Biochemist: The target is a flavin-nucleotide-binding protein from Pseudonocardiaceae, with this sequence: MTPTIEIQNITEAECLGLMRSQPVGRLVFTENALPAIRPVNYLLDGRDIIVRASQETWISRLDGSVIAFEVDQIDPRSHTGWSVVVLGKAEFVTDIDQLVRLSDPNHRPWAPGRHDRCMRLRAAEITGRRLALAG

The starting nanobody, numbered sequentially along its chain, is: QVQLQESGGGLVQPGGSLRLSCTASESILSFDVVGWYRQISGKERELVARIKTADGSTDYSDSVKGRFTITRDNTKNTVYLQMNSLKRGDTAVYYCNAFRSYNGYFNLIWGQGTQVTVSS

In silico complex, binder last:
């Protein structure tokens, strides 16, 4: 029997649960009229994506832009797993109360820096797919 | 990198007092807000008290109003937290914090924390 891969759409709740298991994803955006993809450490805050960057200028250009974020876990041998895409508007976080909450040492994927930026991707749409072996 | 060093934590009986100090490696006037947060075991960090450096205005959490007082000494680059009428529920690690924001950037500095234990 030859196994086939089934693609299943999954709910937003499942997407958010899966994303918590993977601390690195990819921002997808337009830079100088060309596509750009950058791996980032991220956190979930509700349904929103939080990315903190130190001393990096590229993130400053994203404020106010509609961008995407993608994260996945796919087994290279079986080709099964999942992927999640978040579309939304990026905005800087400048509120001290939010920044204090988001900078808790228990959110350690970010190195300390002098000139930090914190970006929130306000999720407009969260879509996910599961790749599974057909039974 | 700016450093914040806390001191003054320890063991105290209910009803007692402690004074925490936080000394910065540069002028505290270079920040917009300096203050104290605490983390009670099993909970997220919460605001205790903070002071805006420009006008000296203060903000306290409801749980500490009337019992805790934040003050500063700009000549020593130090912020103090006087904690009176301590309760068992005040047991936590206390963290100094300094914040400034400019041109869409921010600088948010935490100290290492100092343990306060209220126990008989």
């Amino acid at each position: 029997m030859t196994p086939t891969i089934e693609i299943q759409n999954i709910t937003e709740a499942e997407c958010l649960g899966l994303m918590r298991s993977q601390p690195v994803g990819r921002l997808v955006f337009t830079e100088n009229a060309l596509p750009a993809i950058r791996p980032v450490n991220y956190l979930l805050d509700g349904r929103d994506i939080i990315v903190r960057a130190s001393q990096e200028t590229w993130i400053s250009r994203l404020d106010g832009s509609v961008i995407a974020f993608e994260v996945d876990q796919i087994d290279p041998r079986s080709h099964t797993g999942w992927s999640v895409v978040v579309l939304g508007k990026a905005e800087f976080v400048t509120d001290i109360d939010q920044l204090v909450r988001l900078s808790d040492p228990n959110h350690r994927p970010w190195a300390p820096g002098r000139h930090d930026r914190c970006m929130r991707l306000r999720a407009a749409e969260i879509t996910g797919r599961r790749l599974a072996l057909a039974g | 990198q700016v450093q914040l060093q806390e001191s003054g934590g320890g063991l105290v009986q209910p009803g007692g007092s402690l004074r925490l100090s936080c000394t910065a490696s540069e002028s505290i006037l270079s920040f917009d807000v300096v203050g104290w947060y605490r983390q009670i075991s099993g909970k997220e960090r919460e605001l205790v008290a903070r002071i805006k450096t420009a006008d000296g205005s203060t903000d306290y959490s409801d749980s500490v109003k009337g019992r805790f007082t934040i003050t500063r000494d700009n000549t020593k680059n130090t912020v103090y937290l006087q904690m009176n009428s301590l309760k068992r529920g005040d047991t936590a690690v206390y963290y100094c914090n300094a914040f400034r924001s400019y041109n869409g950037y921010f600088n948010l500095i935490w100290g290492q924390g100092t343990q306060v234990t209220v126990s008989s």

Structural biologist: All structures here are computed, and every verdict on binding is a prediction drawn from them, not a measurement.

Biochemist: Does N97Y+N107Y undermine what the starting design does well?

Structural biologist: No, it is predicted to keep pace. In the binder's CDR3 loop, two asparagines that graze the target become tyrosines that rest against it, Tyr97 on target Val100 and Tyr107 on target Arg114 and His115. The extra contact brings no clear benefit, so the start remains the working design.

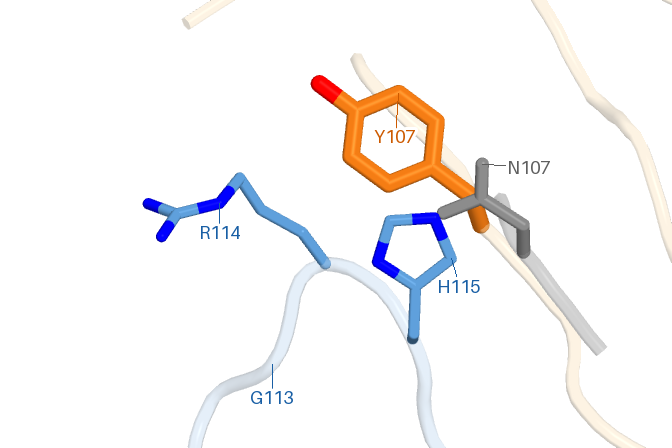
N107Y beside target Gly113, Arg114 and His115, with the old side chain gray, the new one orange and target residues blue. The close-ups each come from a single predicted structure, whose polar contacts are dashed; the text follows the consensus of the predictions, so the two can differ.

Biochemist: What is your best estimate for F99I+F106D: does it strengthen, weaken or preserve binding?

Structural biologist: It weakens it greatly, by this estimate, leaving no reliable pose. Binder Phe99 normally covers target Ile96 and Leu99, while Phe106 lies against target Leu99, Asp116, Arg117 and Cys118. Losing both rings, and putting a negative charge near Asp116, probably spoils that packing.

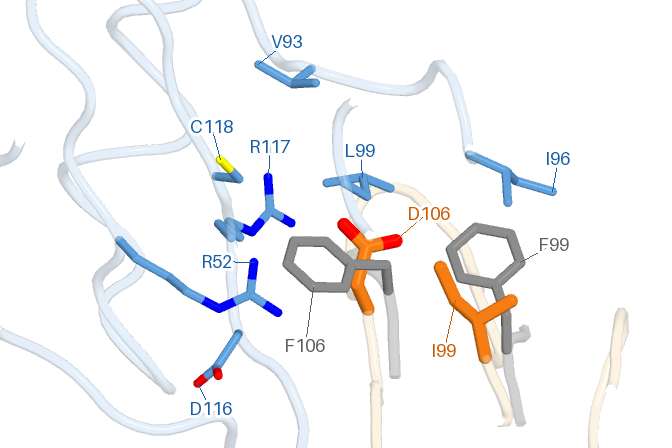
F106D and F99I with target Ile96, Leu99, Asp116 and Cys118.

Biochemist: In what direction, if any, would N103D+F106H move binding?

Structural biologist: Predicted binding stays put, as does the working design. Binder Asp103 keeps the backbone hydrogen bond to target Arg117. His106 keeps phenylalanine's neighbours and its backbone bond with target Asp116, suggesting that another flat ring can serve here.

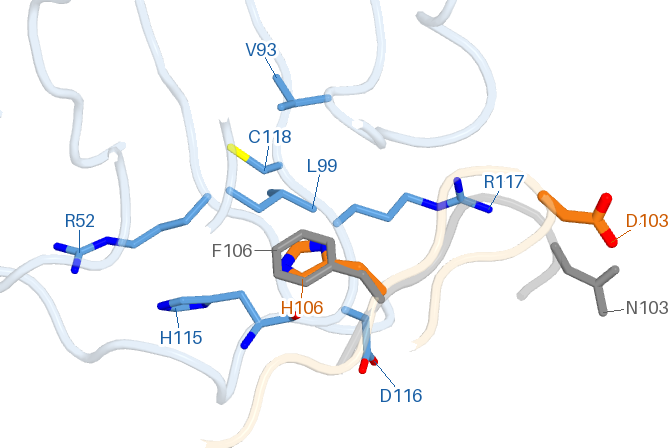
F106H and N103D with target Leu99, Asp116, Arg117 and Cys118.

Biochemist: Gain, loss or no change from F99P+Y105K+N107Y?

Structural biologist: A large predicted loss, with no trustworthy pose. Tyr107 was tolerated earlier, so I suspect the others. Proline constrains the binder's backbone and removes the Phe99 ring, while lysine replaces Tyr105's packing on target His115 and Arg117 with a potentially repulsive charge.

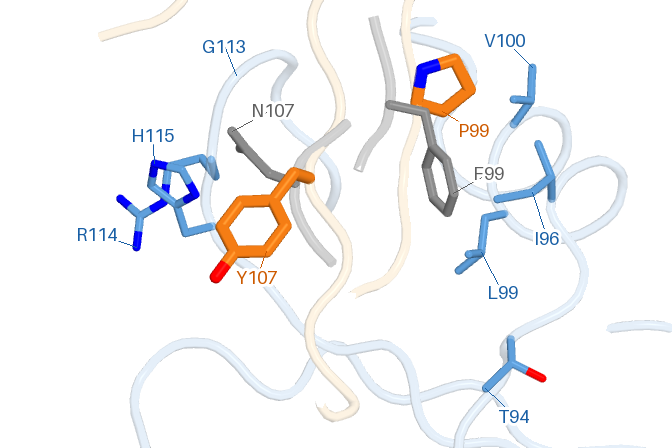
F99P and N107Y with target Ile96, Leu99, Arg114 and His115.

Biochemist: For R50I+N103P+N107V, which way does binding go?

Structural biologist: Downward in the prediction, and the pose becomes uncertain. Isoleucine cannot make the salt bridge from Arg50, in CDR2, to target Asp97. Proline may distort the loop where binder Asn103 bonds to target Arg117, while Val107 replaces only a glancing contact. Their effects cannot be separated.

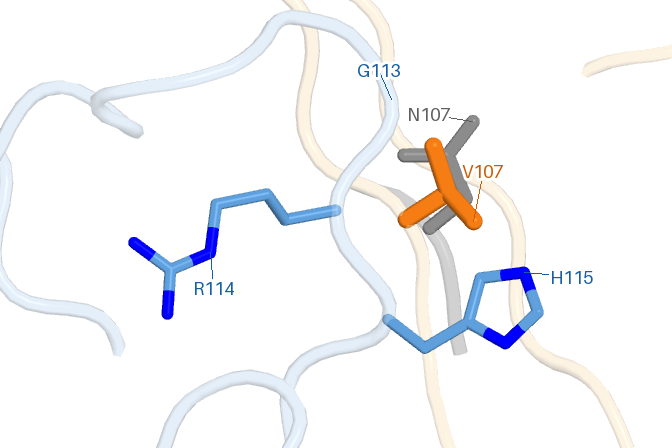
N107V beside target Gly113, Arg114 and His115.

Biochemist: With G104Y+F106Y, would you call it a stronger or weaker binder?

Structural biologist: Stronger, as modelled, and it becomes the working design. Binder Gly104 offered just a backbone hydrogen bond to target Arg117; tyrosine instead packs against Ser60, Asp63, Phe92 and Arg117. Tyr106 retains its predecessor's contacts, so filling space at 104 is the likelier cause. The gain comes despite binder Glu44 approaching the like-charged target Asp104.

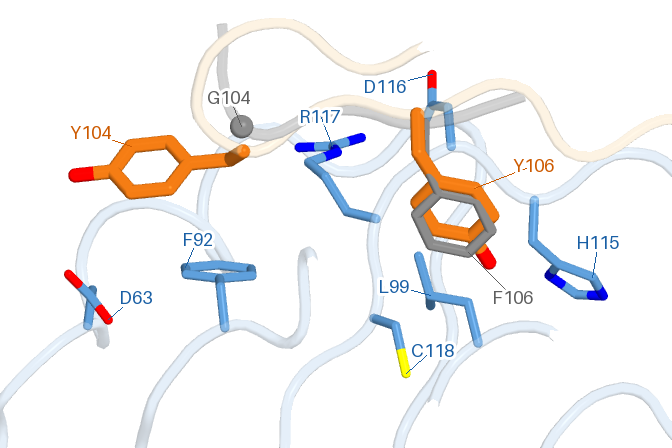
F106Y and G104Y with target Asp63, Phe92, Leu99 and Arg117.

Biochemist: Does F99K+Y104K undermine that working design?

Structural biologist: Yes, severely, according to the prediction, which finds no dependable placement. Both aromatic side chains become flexible, charged ones, probably poor partners for target Ile96, Leu99 and Phe92.

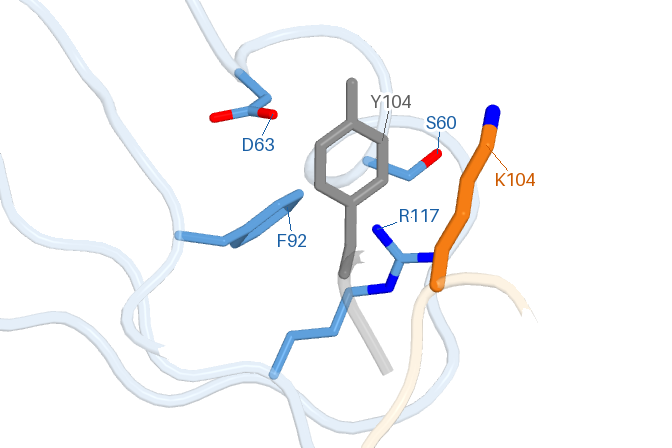
Y104K with target Ser60, Asp63, Phe92 and Arg117.

Biochemist: Would you estimate that Y104L+Y106F strengthens, weakens or preserves binding?

Structural biologist: Strengthens, by this estimate, and both mutations carry forward. Leu104 gives up target Arg117 but keeps Ser60, Asp63 and Phe92, while Phe106 adds target Trp110. Binder Ser101, Leu108 and Ile109 also gain contacts with target Thr94, Trp110 and Pro112, respectively. The whole loop may sit more snugly.

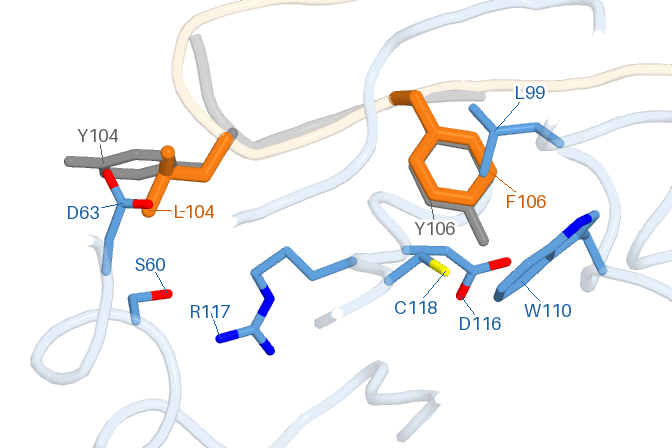
Y106F and Y104L with target Ser60, Asp63, Leu99 and Trp110.

Biochemist: Where, if anywhere, would L104Y+Y105W move binding?

Structural biologist: Sharply downward, the prediction says. Tyr104 touches target Phe92 and Arg117 but loses Ser60 and Asp63, and binder Ser101 leaves target Thr94. Trp105 keeps target His115 and Arg117. Since Tyr104 was accommodated before, the bulkier tryptophan may be displacing the loop.

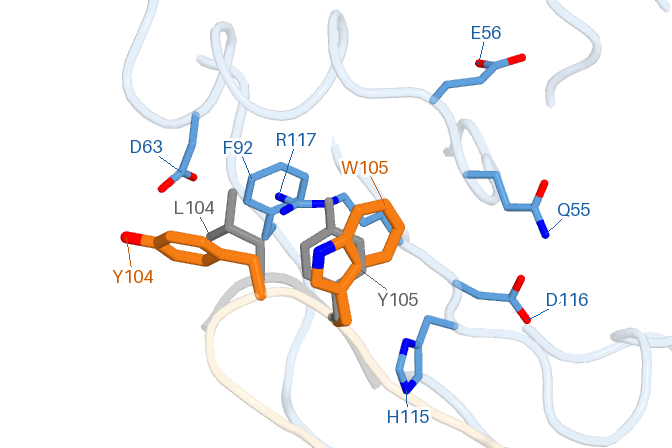
L104Y and Y105W with target Asp63, Phe92, His115 and Arg117.

Biochemist: Is Y102W+Y105W+F106Y a gain, a loss or no change?

Structural biologist: A predicted loss. Neither residue at binder position 102 makes steady contact, and Trp105 trades target His115 for Asp116. Binder positions 106 and 108 lose target Trp110, Ile109 loses target Pro112, and Asn107 loses a hydrogen bond to the target's Arg114 backbone. Trp105 is again a suspect, though it doesn't change alone.

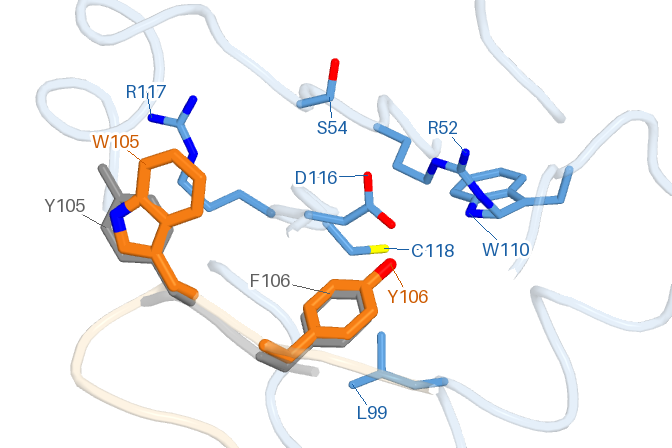
F106Y and Y105W with target Leu99, Trp110, Asp116 and Arg117.

Biochemist: Which direction does binding take with L104V+F106S+L108P?

Structural biologist: It is predicted to deteriorate badly, and no convincing pose emerges. Valine shortens the reach toward target Phe92, serine removes the ring beside Cys118, and proline replaces a leucine covering target Leu99, Val100 and Trp110. Too much nonpolar contact probably goes at once.

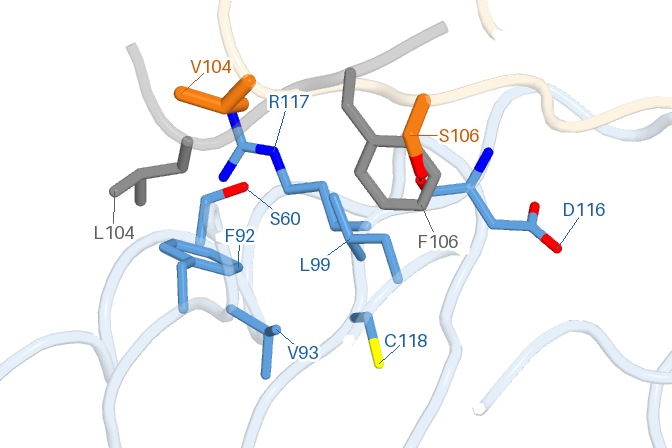
F106S and L104V with target Ser60, Phe92, Leu99 and Cys118.

Biochemist: Would V33W+Y102W+F106Y make a stronger or weaker binder?

Structural biologist: Stronger in the prediction, making it the new working design. In CDR1, Trp33 meets target Ile96 as valine did, perhaps covering it better. Trp102 only brushes target Arg114, and the contacts to target Trp110 and the Arg114 backbone bond are lost, so the contacts don't readily explain the gain. Y102W+F106Y fared worse alongside Y105W, which points to gaining Trp33, keeping Tyr105, or both.

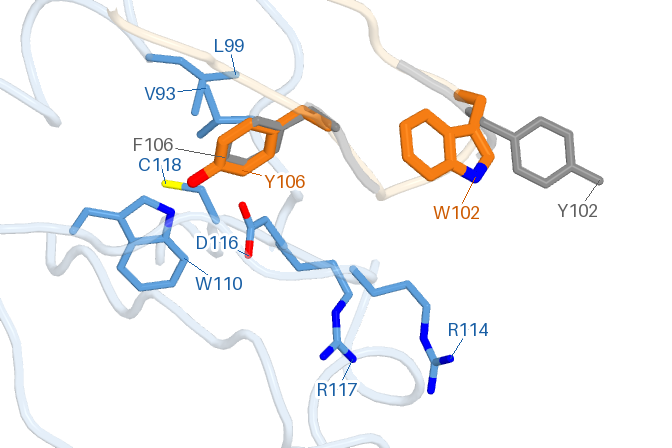
F106Y and Y102W with target Leu99, Trp110, Arg114 and Asp116.

Biochemist: Does L108F+I109L undercut what the working design achieves?

Structural biologist: Yes, predicted binding falls steeply and the placement is unreliable. Binder Ile109 has no steady contact here, whereas Leu108 sits against target Leu99 and Val100. A rigid, larger ring may not fit there, although the change at 109 could also disturb the loop.

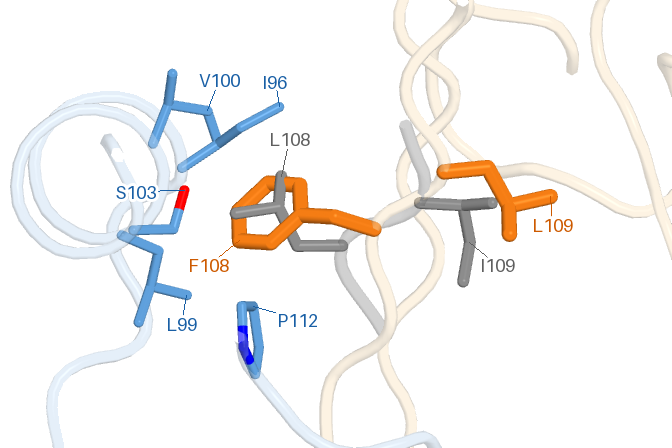
L108F and I109L with target Leu99, Val100 and Pro112.

Biochemist: Your best estimate for L104V+Y105L: strengthened, weakened or preserved?

Structural biologist: Much weakened, by this estimate, and the binder shifts position. Val104 loses target Ser60, Asp63 and Phe92 and merely skims Arg117. Leu105 loses target His115 and scarcely reaches Asp116 and Arg117. These smaller side chains seem unable to hold the loop in place.

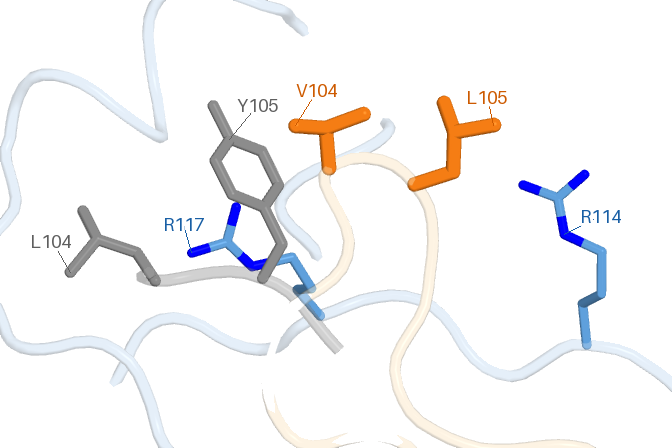
L104V and Y105L near target Arg114 and Arg117, with the old binder laid onto the new pose.

Biochemist: Would R50Q+F99L+Y106L move binding, and which way?

Structural biologist: Far downward, as computed, without a credible pose. Glutamine lacks the charge to pair with target Asp97. The leucines stay hydrophobic but may not replace the two broad rings around target Leu99.

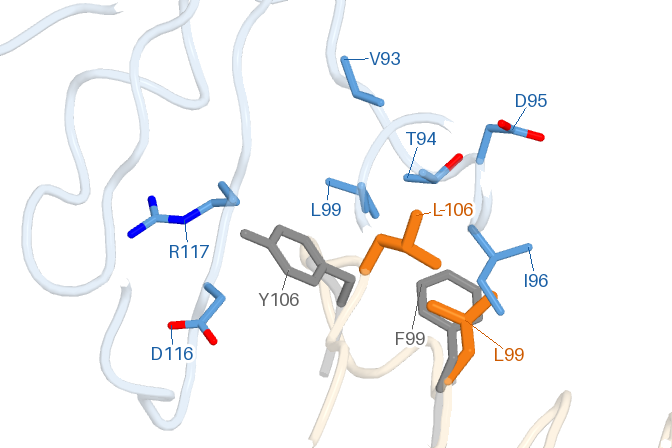
Y106L and F99L near target Ile96, Leu99 and Asp116, with the variant laid onto the earlier design's pose.

Biochemist: Gain, loss or no change with F99M+Y105R+Y106N?

Structural biologist: A heavy predicted loss, with the pose unresolved. Three rings that pack on the target disappear together, and binder Arg105 might also repel target Arg117.

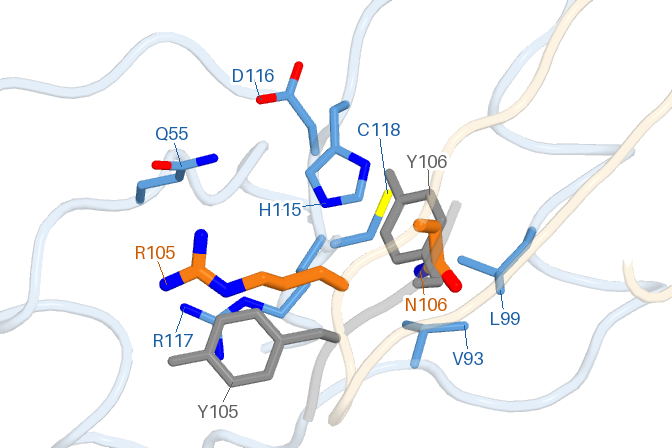
Y106N and Y105R with target Leu99, His115, Asp116 and Arg117.

Biochemist: For L104F+Y106D, what is the direction of any change?

Structural biologist: Steeply downward in the model, which cannot place the binder with confidence. Position 104 has accepted a ring before, so Asp106 is the likelier problem, setting a charge beside target Leu99 and Asp116.

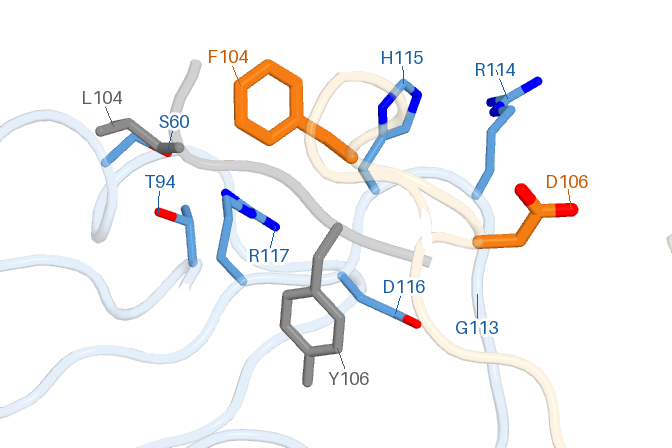
L104F and Y106D near target Ser60, Asp116 and Arg117, with the variant laid onto the earlier design's pose.

Biochemist: Would you call R50K+Y106L+N107D stronger or weaker?

Structural biologist: Much weaker, by prediction, with no settled pose. Lys50 keeps the charge but may not reach target Asp97 as arginine does. Leu106 again removes the ring, and Asp107 adds a charge at a peripheral site. No single mutation can be blamed.

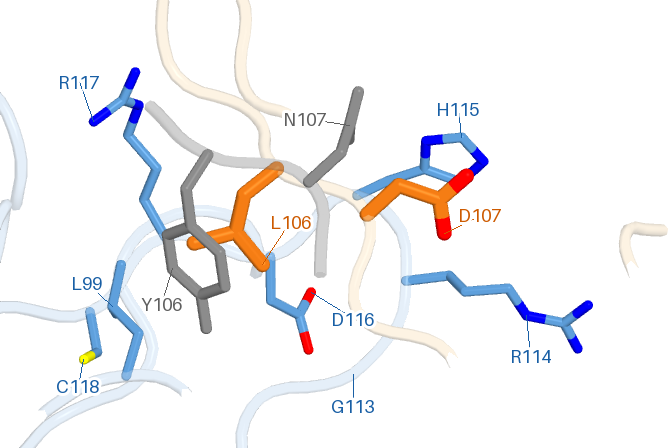
Y106L and N107D with target Leu99, Arg114, Asp116 and Cys118.

Biochemist: Which design comes out best overall?

Structural biologist: The one carrying V33W+Y102W+G104L+F106Y relative to the start. Its predicted binding is far better, though the modelled interface is only moderately certain. Its sequence is: QVQLQESGGGLVQPGGSLRLSCTASESILSFDWVGWYRQISGKERELVARIKTADGSTDYSDSVKGRFTITRDNTKNTVYLQMNSLKRGDTAVYYCNAFRSWNLYYNLIWGQGTQVTVSS

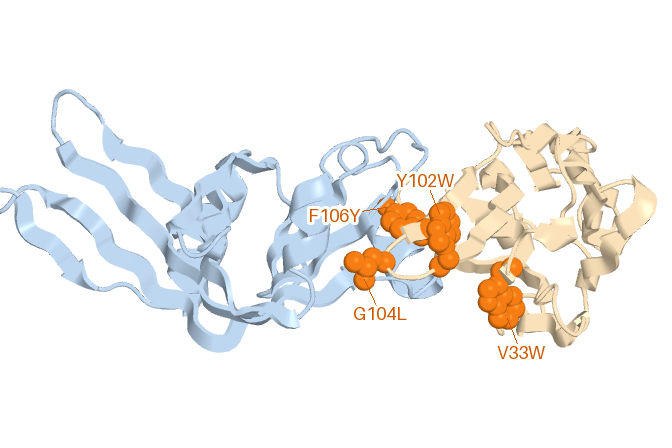
The final complex, with the target pale blue, the binder pale orange and side chains that differ from the start as orange spheres.

Biochemist: What does this target want from a binder?

Structural biologist: The predictions favor nonpolar cover for the target's helical Ile96, Leu99 and Val100, supplied by binder Trp33, Phe99 and Leu108, with framework Tyr37 and Trp110. They also favor keeping binder Arg50 paired with target Asp97.

In CDR3, they favor leucine at 104, reaching target Ser60, Asp63 and Phe92, and tyrosine at 105, against His115 and Arg117. Position 106 suits a ring, whether tyrosine, phenylalanine or histidine, with its backbone bonded to target Asp116.

They disfavor replacing Phe99 or the ring at 106 with non-aromatic residues, charges at 104 to 106, valine at 104, tryptophan at 105, phenylalanine at 108 and prolines in CDR3. These mutations all came in combinations, so each individual warning remains an inference.